A tutorial on designing a minibinder for the molybdenum cofactor carrier

The most distinctive residue of this site is a leucine near the end of a target helix, an oily side chain with an asparagine beside it and two lysines just beyond. The target is the molybdenum cofactor carrier, a bacterial protein. The binder is a minibinder of 74 residues. Every structure and every binding effect described here is the output of a computation, not a laboratory measurement, and whether any of these designs really binds is unknown.

Target sequence: MMKIISGGQTGVDRGALDAALESGISVGGWCPQGREAEDGPIAEKYPLQELPDSGYKERTLKNVQDSDATVIIYFESISGGTEKTLLYCLNEKKPYLLIDGSGITQEIASKRIRHFIDKNQISLLNVAGPRASTEIRGYEYTKQAITLAMMELMKYS
Starting binder sequence: MSIKKQLILAVLYQLVGDIEDEEEKKRAEEKADKFVKRGTAEEALEILRKVFPLDEEEYEQAEVAVKVVLRVVD

Predicted complex (target, then binder):
């Protein structure tokens, strides 16, 4: 059974969680102590666990470690916390997929995500990328790409 | 081996893991190991295009990952 996790931040993180919730698939992830995000405390409808005594950096590493693999969505270039996600994947030797949302459509992204899931037999997928304040496109792009990918996977279950 | 090289090798190993043909995969693994022992981390972009038979998507992902490692590590 498929599960989507993220850190619960605005933008890409939240788009992935909303896509998963609306698709009826399992949702989770680690968030900072206090459920911190840039738009205030993460709403309780998102079933995230607080990582004790920890902030953004620590819960990002934990989500990489606890997942089978990570999809990283970015736009033109990787920067900020998204850089750290990639470096964690490399250091932890975890599979990752990079999606340039400025260069491919959500439909193409969904096909790449599905193939990635199949190839690596992924059950627990971490999704990461920029927060809304640094990339306004992240939320809707991610929500649509994940929704399409999950629809296709559930079609064959 | 330097942290930069270790992370570059991790990028190369992900690419090698995608190769379906076992003999081609073994040759690619040997090339990756040889590159790590012999070259510099900064040479990775040049070697990537010449050594690994990657499609356009694979090249783009590998280049992005290598550039991040080169920019932010050390």
């Amino acid at each position: 059974m498929m599960k989507i996790i993220s850190g619960g931040q605005t933008g890409v993180d939240r788009g992935a969680l909303d896509a998963a919730l609306e698709s009826g698939i399992s949702v989770g992830g680690w968030c900072p102590q206090g459920r911190e995000a840039e738009d205030g405390p993460i709403a309780e409808k998102y079933p995230l666990q607080e990582l004790p005594d920890s902030g953004y950096k620590e819960r990002t590493l934990k989500n990489v470690q606890d997942s089978d693999a990570t999809v990283i969505i970015y736009f033109e270039s990787i920067s900020g916390g998204t850089e750290k996600t990639l470096l964690y994947c490399l250091n932890e030797k975890k599979p990752y997929l990079l999606i340039d949302g400025s260069g491919i459509t959500q439909e193409i992204a969904s096909k790449r995500i599905r193939h990635f899931i199949d190839k690596n037999q992924i059950s627990l997928l971490n999704v990461a990328g920029p927060r809304a304040s640094t990339e306004i496109r992240g939320y809707e792009y991610t929500k649509q790409a994940i929704t399409l990918a999950m629809m296709e996977l559930m079609k064959y279950s | 081996m330097s942290i930069k090289k270790q992370l570059i090798l991790a990028v190369l190993y992900q690419l090698v893991g995608d190769i379906e043909d076992e003999e081609e995969k073994k040759r690619a693994e040997e090339k990756a190991d040889k590159f790590v022992k012999r070259g510099t981390a900064e040479e990775a972009l040049e070697i990537l295009r010449k050594v690994f038979p990657l499609d356009e998507e694979e090249y783009e992902q590998a280049e992005v990952a290598v550039k991040v490692v080169l920019r932010v590590v050390d």

That leucine is L90 of the target. In the starting model, three residues of the binder's first helix, L7, A10 and V11, pack against it. Further along the same helix, the side chain of Q14 hydrogen-bonds to the backbone of target Y96, and D18 forms a salt bridge with target K119. The binder's fourth helix supplies the rest: E57 pairs with target R112, Q61 hydrogen-bonds to the backbone of target L98, V64 and V68 cover oily residues including target I78, and R71 pairs with target E83. V72 and the neighboring V73 rest on target L87. Each round below edits the best design so far, and edits are kept only when the result is predicted to be better.

Round 1 edits the first helix: what does A10K + V11R + Q14N do?
Prediction: the trio is expected to hurt binding badly, so the starting design stays. A10 and V11 both packed on target L90; K10 now has no lasting contact, while R11 turns to target N91 and hydrogen-bonds there. N14 loses Q14's hold on Y96. A likely reason is that two charged side chains suit an oily leucine poorly, though the three edits cannot be separated.

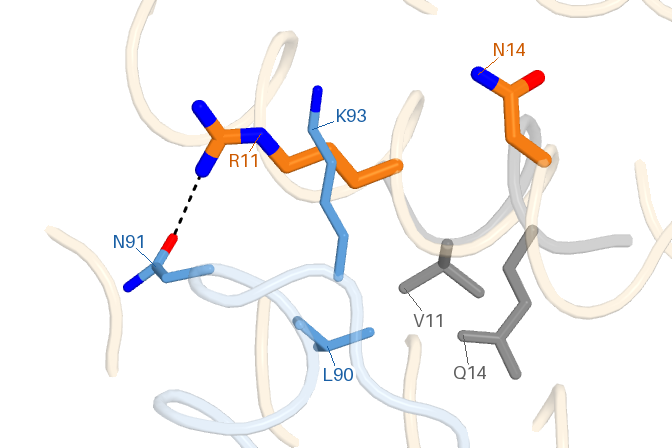
The binder's V11R + Q14N, old side chains gray and new ones orange, near target L90, N91 and K93 in blue, with the old binder laid onto the new pose. Here and below, any dashes link polar atoms that lie close in one sampled model; a bond that most other predictions lack is treated as absent in the text.

Round 2 moves to the fourth helix: how does E57W + A65F + V69L fare?
Prediction: it is predicted to impair binding severely, and nothing is kept. E57 had a salt bridge with target R112, while A65 and V69 only grazed the target, A65 near L86, Y96 and L98 and V69 near L87 and L90. The model finds no dependable placement for the edited binder, so new contacts cannot be read. Three larger side chains may simply crowd the helix.

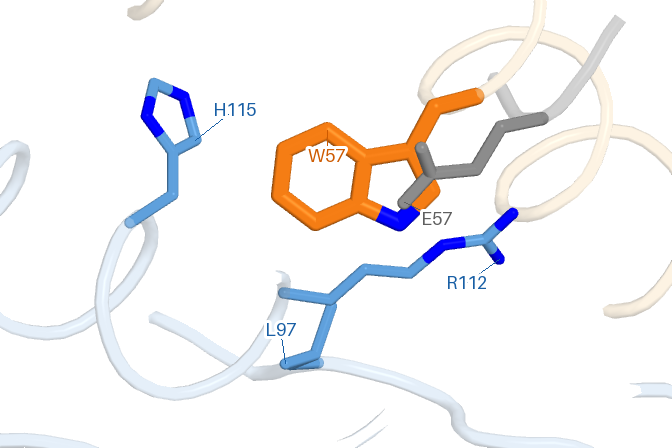
The binder's E57W near target L97, R112 and H115.

Round 3 touches both helices: what follows from L7F + A10V + Q61W?
Prediction: binding is expected to suffer greatly, and the best design so far is unchanged. L7 and A10 packed on target L90, and Q61 held the backbone of L98 through a hydrogen bond. Again the binder has no trustworthy position. Losing Q61's polar amide may contribute, but the result belongs to all three edits.

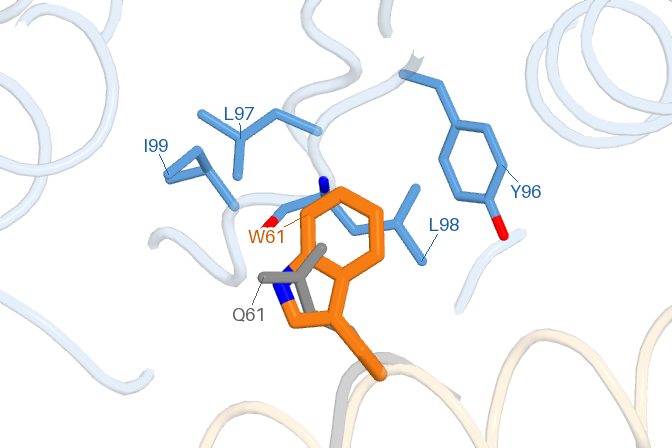
The binder's Q61W near target Y96, L97, L98 and I99, with the variant laid onto the earlier design's pose.

Round 4 alters polar and oily positions together: what about L7R + Q14P + R71E?
Prediction: this is predicted to be far worse, so none of it carries forward. R7 still packs on target L90, adds L87 and hydrogen-bonds to N91. P14, however, loses the contacts with Y96, and E71 loses both the salt bridge with E83 and the hydrogen bond to the backbone of I78. A plausible factor is charge: E71 places a negative side chain where target E83 is already negative.

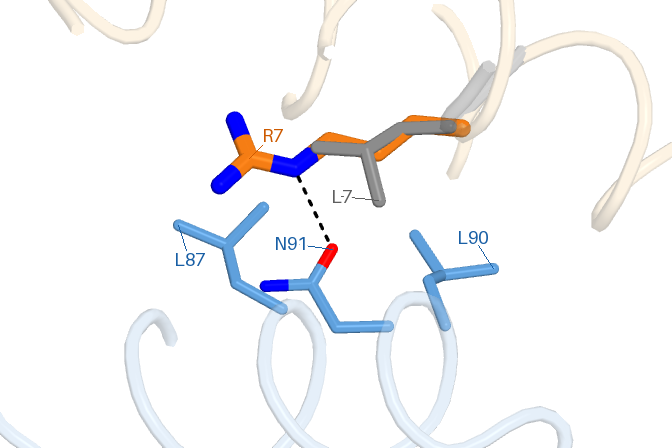
The binder's L7R near target L87, L90 and N91.

Round 5 stays on the first helix: what does L7M + A10Y do?
Prediction: the pair is predicted to improve binding, and both edits join the best design so far. M7 keeps the packing of L7 on target L90 and N91. Y10 reaches much further than A10 did: it packs on L90, K93, K94 and Y96, and its side chain hydrogen-bonds to the backbone of K93 and K94. The broad, partly polar tyrosine probably suits this mix of oily and polar surface, though L7M was not tested apart from it.

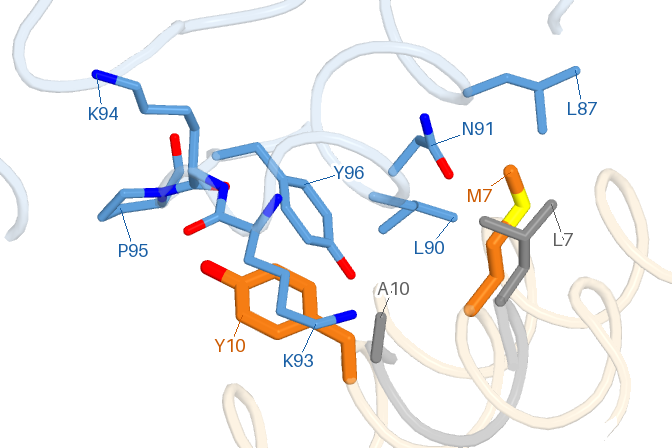
The binder's A10Y + L7M near target L87, L90, N91, K93, K94, P95 and Y96.

Round 6 edits the new tyrosine and two other positions: what becomes of Y10V + Q14M + V68L?
Prediction: it is expected to hurt, and Y10, Q14 and V68 remain. V10 keeps only L90 and K93 of the target and makes no hydrogen bonds. M14 packs on P95 and Y96 but gives up the bond to the Y96 backbone. L68 trades target I78 for E83 and L87, and R71 loses its hydrogen bond to the I78 backbone. The lost polar contacts are a reasonable explanation.

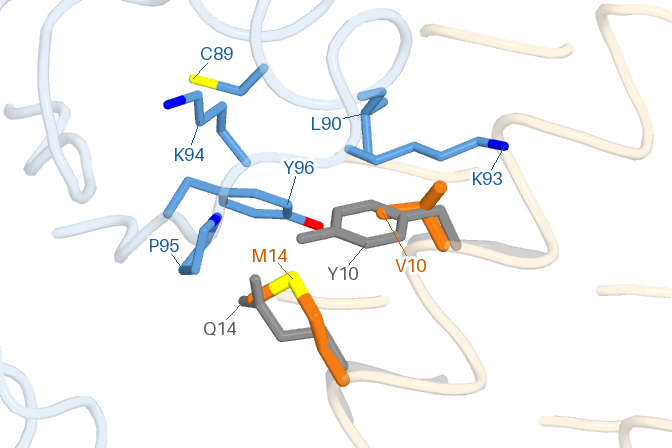
The binder's Y10V + Q14M near target C89, L90, K93, K94, P95 and Y96.

Round 7 changes two charged residues and a valine: how does D18G + V68M + R71L do?
Prediction: binding is predicted to be much poorer, so the edits are dropped. G18 hardly meets target K119, which D18 had paired with. L71 has no lasting contact in place of the salt bridge with E83, and M68 shifts from I78 toward E83 and L87. Two lost charge pairs probably matter, but their shares are unknown.

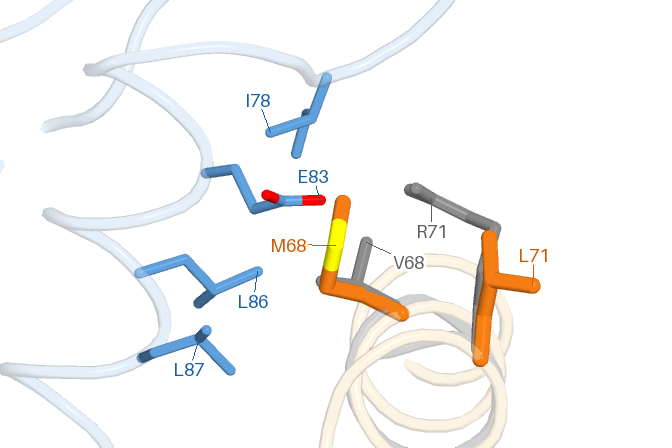
The binder's V68M + R71L near target I78, E83, L86 and L87.

Round 8 removes two acidic side chains: what does D18N + E57F change?
Prediction: almost nothing; binding is expected to be about the same, and the best design so far stands. N18 swaps the salt bridge with target K119 for a hydrogen bond. F57 gives up the salt bridge with R112 but still packs on it and adds L97. The new contacts may roughly repay the lost charge pairs.

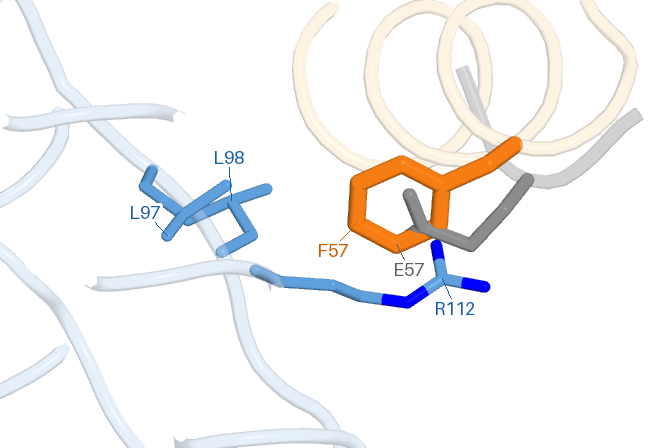
The binder's E57F near target L97, L98 and R112.

Round 9 returns to position 10 and the binder's tail: what about Y10D + V73L?
Prediction: the pair is predicted to impair binding, and Y10 and V73 stay. D10 forms a salt bridge with target K93, yet loses the contacts with L90, K94 and Y96 and both backbone hydrogen bonds. L73 no longer rests on L87. One new charge pair seems not to replace the wide reach of tyrosine, although V73L may share the blame.

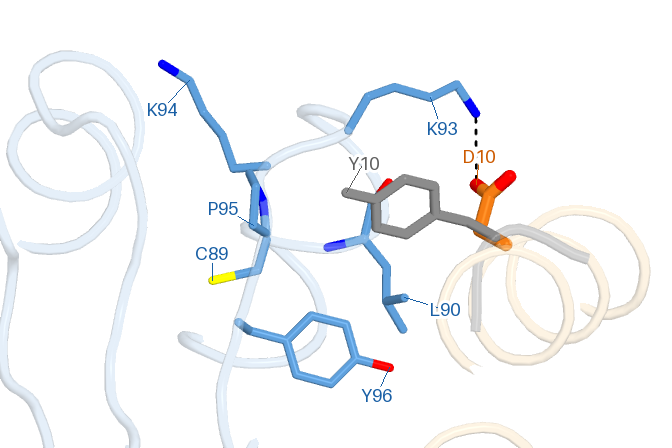
The binder's Y10D near target C89, L90, K93, K94, P95 and Y96.

Round 10 shortens or swaps three side chains: where does M7T + E57D + R71I lead?
Prediction: to a large expected loss, with no edit retained. M7 packed on target L90 and N91, E57 paired with R112, and R71 paired with E83. The model cannot settle where this variant sits. The smaller, more polar T7 offers less oily surface to L90, which may be part of the cause.

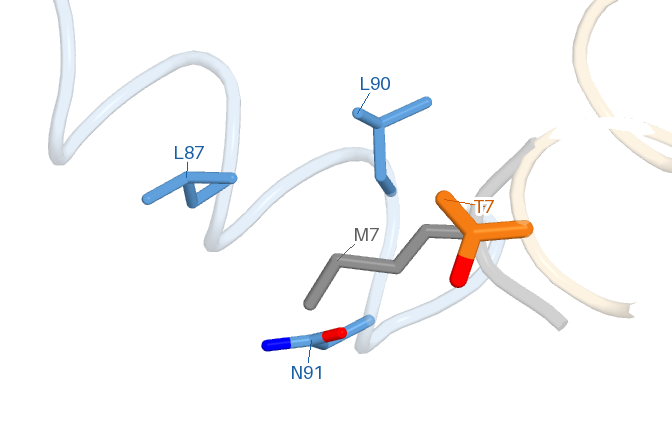
The binder's M7T near target L87, L90 and N91.

Round 11 edits both ends of the interface: what does Q6E + M7I + V72G do?
Prediction: it is expected to hurt a great deal, and the earlier residues stay. Q6 only brushed target K93, M7 packed on L90 and N91, and V72 packed on L87. No reliable arrangement emerges. Glycine has no side chain to cover L87, a possible weakness, but the round does not isolate it.

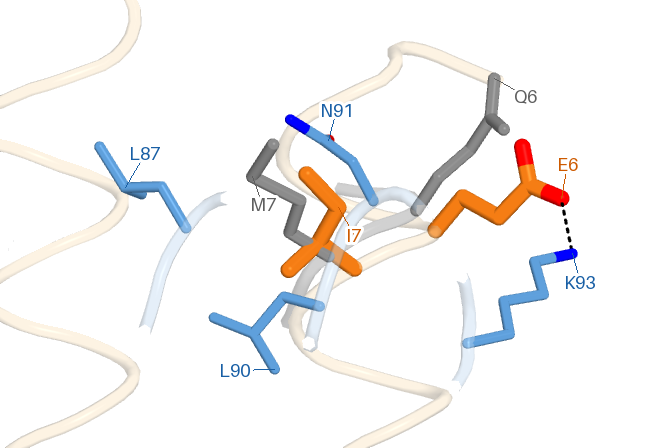
The binder's M7I + Q6E near target L87, L90, N91 and K93.

Round 12 makes three positions more oily: how does Y10F + Q14L + Q61I fare?
Prediction: far worse binding is predicted, so all three are set aside. Y10, Q14 and Q61 each hydrogen-bonded to target backbone, at K93 and K94, at Y96 and at L98 respectively. None of the replacements has a side chain able to do so, and the modelled binder has no clear seat. That shared loss is the likeliest reason.

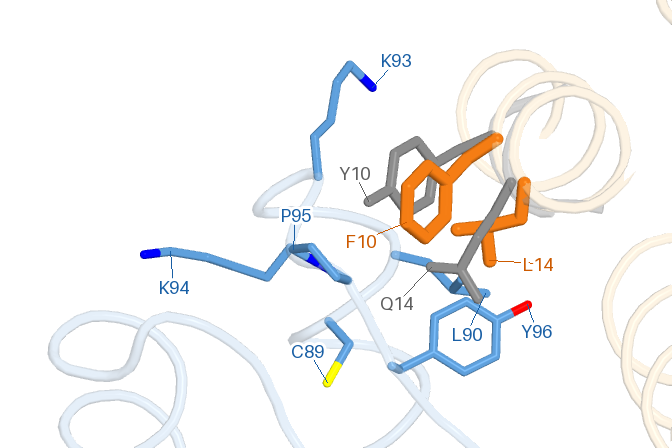
The binder's Y10F + Q14L near target C89, L90, K93, K94, P95 and Y96, with the variant laid onto the earlier design's pose.

Round 13 tries another ring at position 10: what does Y10H + R71I do?
Prediction: it is expected to weaken binding, and Y10 and R71 remain. H10 packs on the same four target residues but hydrogen-bonds only to the backbone of K94, not K93. I71 loses the salt bridge with E83 and the bond to I78. Losing the positive charge near E83 is a fair suspect, with H10 possibly adding to it.

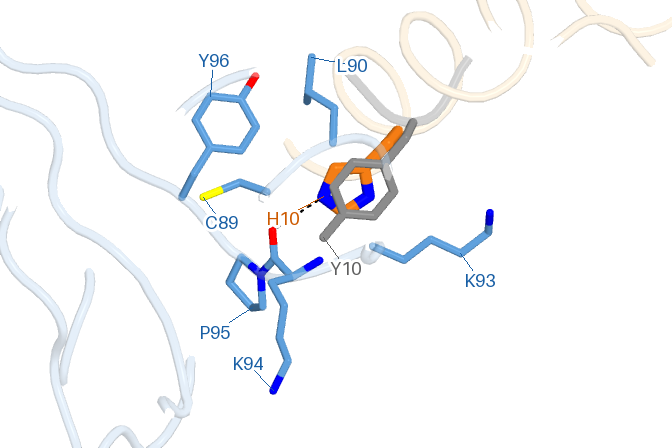
The binder's Y10H near target C89, L90, K93, K94, P95 and Y96.

Round 14 makes two modest swaps on the first helix: what about I3L + Q14N?
Prediction: binding is predicted to be worse, so neither is kept. I3 and L3 alike only graze target N91. N14 merely grazes Y96, without the hydrogen bond Q14 had. Asparagine carries the same amide on a shorter side chain, so reduced reach is the probable cause.

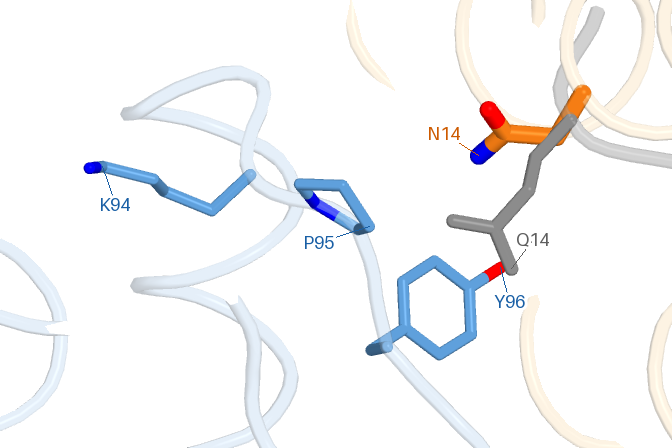
The binder's Q14N near target K94, P95 and Y96.

Round 15 spans both helices: what happens with M7Q + V11P + Q61Y?
Prediction: a severe loss is expected, and the best design so far holds. M7 and V11 packed on target L90, and Q61 bonded to the backbone of L98. The variant cannot be placed with any assurance. Proline tends to disrupt helices, so V11P may harm the first helix itself.

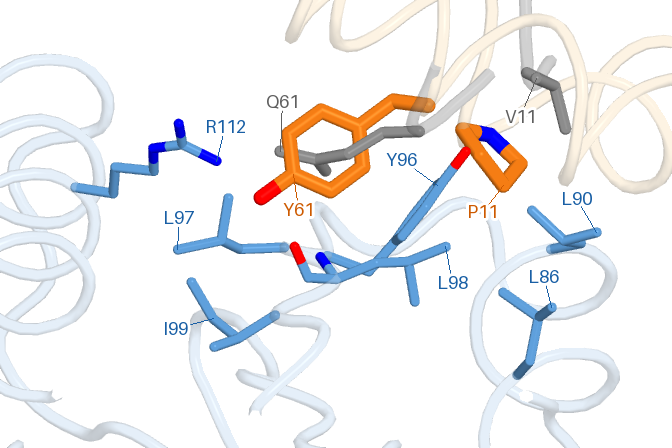
The binder's Q61Y + V11P near target L86, L90, Y96, L97, L98, I99 and R112, with the variant laid onto the earlier design's pose.

Round 16 enlarges three positions toward the binder's end: what does A65Y + V72H + V73F do?
Prediction: it is predicted to impair binding greatly, and nothing carries over. A65 lay lightly against target L86, Y96 and L98, while V72 and V73 packed on L87. The model gives no firm location for the new side chains. Added bulk is a possible reason, shared among the three.

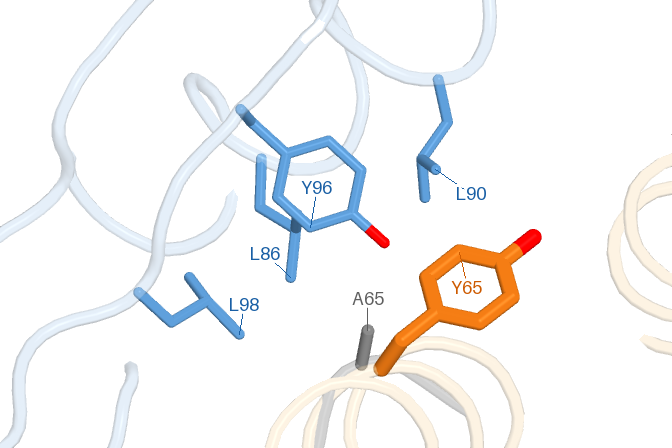
The binder's A65Y near target L86, L90, Y96 and L98.

Round 17 tests more oily surface: how does Q6E + Q61L + A65I fare?
Prediction: much worse, by expectation, so the edits are left out. I65 gains packing on target L86, L90, Y96 and L98, and E6 grazes K93 as Q6 did. But L61 loses the hydrogen bond to L98, E57 stops packing on R112, V64 leaves L98, and R71 loses its bond to I78. The gain at 65 apparently does not offset these losses.

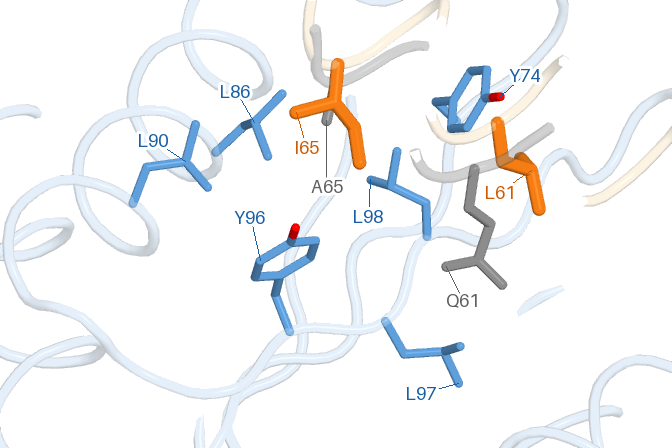
The binder's A65I + Q61L near target Y74, L86, L90, Y96, L97 and L98.

Round 18 revisits two earlier edits with a third: what does V11A + D18N + E57F do?
Prediction: the trio is predicted to improve binding, and all three edits join the best design so far. N18 hydrogen-bonds to target K119, and F57 packs on L97 and R112, just as in round 8. A11 only grazes L90 and Y96, where V11 packed on L90. Since D18N + E57F alone made about no difference, V11A appears to tip the balance, yet the contacts do not explain why a smaller side chain helps.

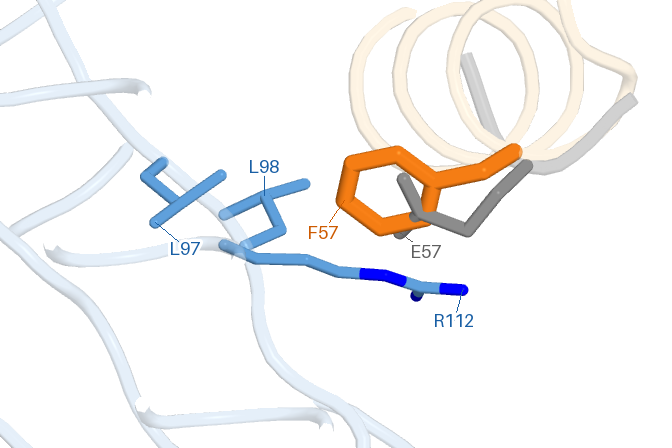
The binder's E57F near target L97, L98 and R112.

The overall best is the design from round 18. It differs from the start by L7M, A10Y, V11A, D18N and E57F, and it is predicted to bind better than the start.

Final binder sequence: MSIKKQMILYALYQLVGNIEDEEEKKRAEEKADKFVKRGTAEEALEILRKVFPLDEFEYEQAEVAVKVVLRVVD

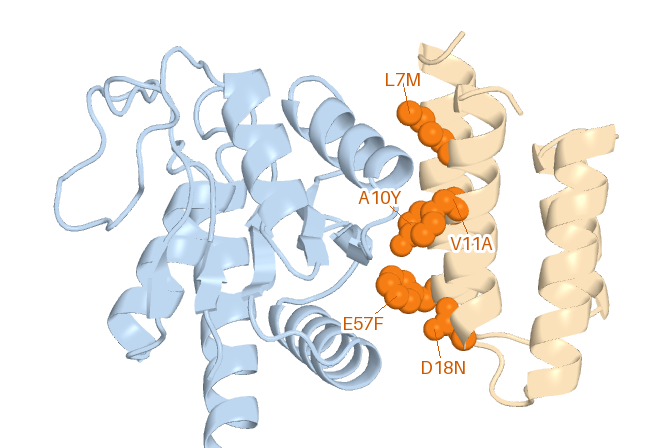
The whole final complex, target pale blue and binder pale orange, with the side chains that differ from the start as orange spheres.

What does this target want from a binder? The predictions favor a first helix that covers L90 without relying on oiliness alone. Position 10 favors tyrosine, which packs widely and hydrogen-bonds to the backbone of K93 and K94; valine, aspartate, phenylalanine and histidine all did worse in its place, each alongside other edits. Position 7 favors methionine, an oily and flexible side chain, though its benefit was never separated from that of Y10. Position 11 seems to prefer small alanine, while arginine and proline appeared only in losing groups.

Glutamine is favored at 14 and 61, where it bonds to the backbone of Y96 and L98; every replacement tried came in a losing group. Arginine at 71 should stay, to pair with E83. At 18, asparagine serves about as well as aspartate beside K119, and at 57 phenylalanine does about as well as glutamate beside R112.

Near L86 and L87, the predictions favor keeping alanine at 65 and valine at 68, 72 and 73, since no change there was part of an improvement. V64, which packs on I78 and L98, was never tested. What to avoid, then, is giving up hydrogen bonds to the target's backbone for extra oily surface, placing negative charge near E83, and adding bulk at 65. These remain cautions rather than rules, because most edits were tried in company.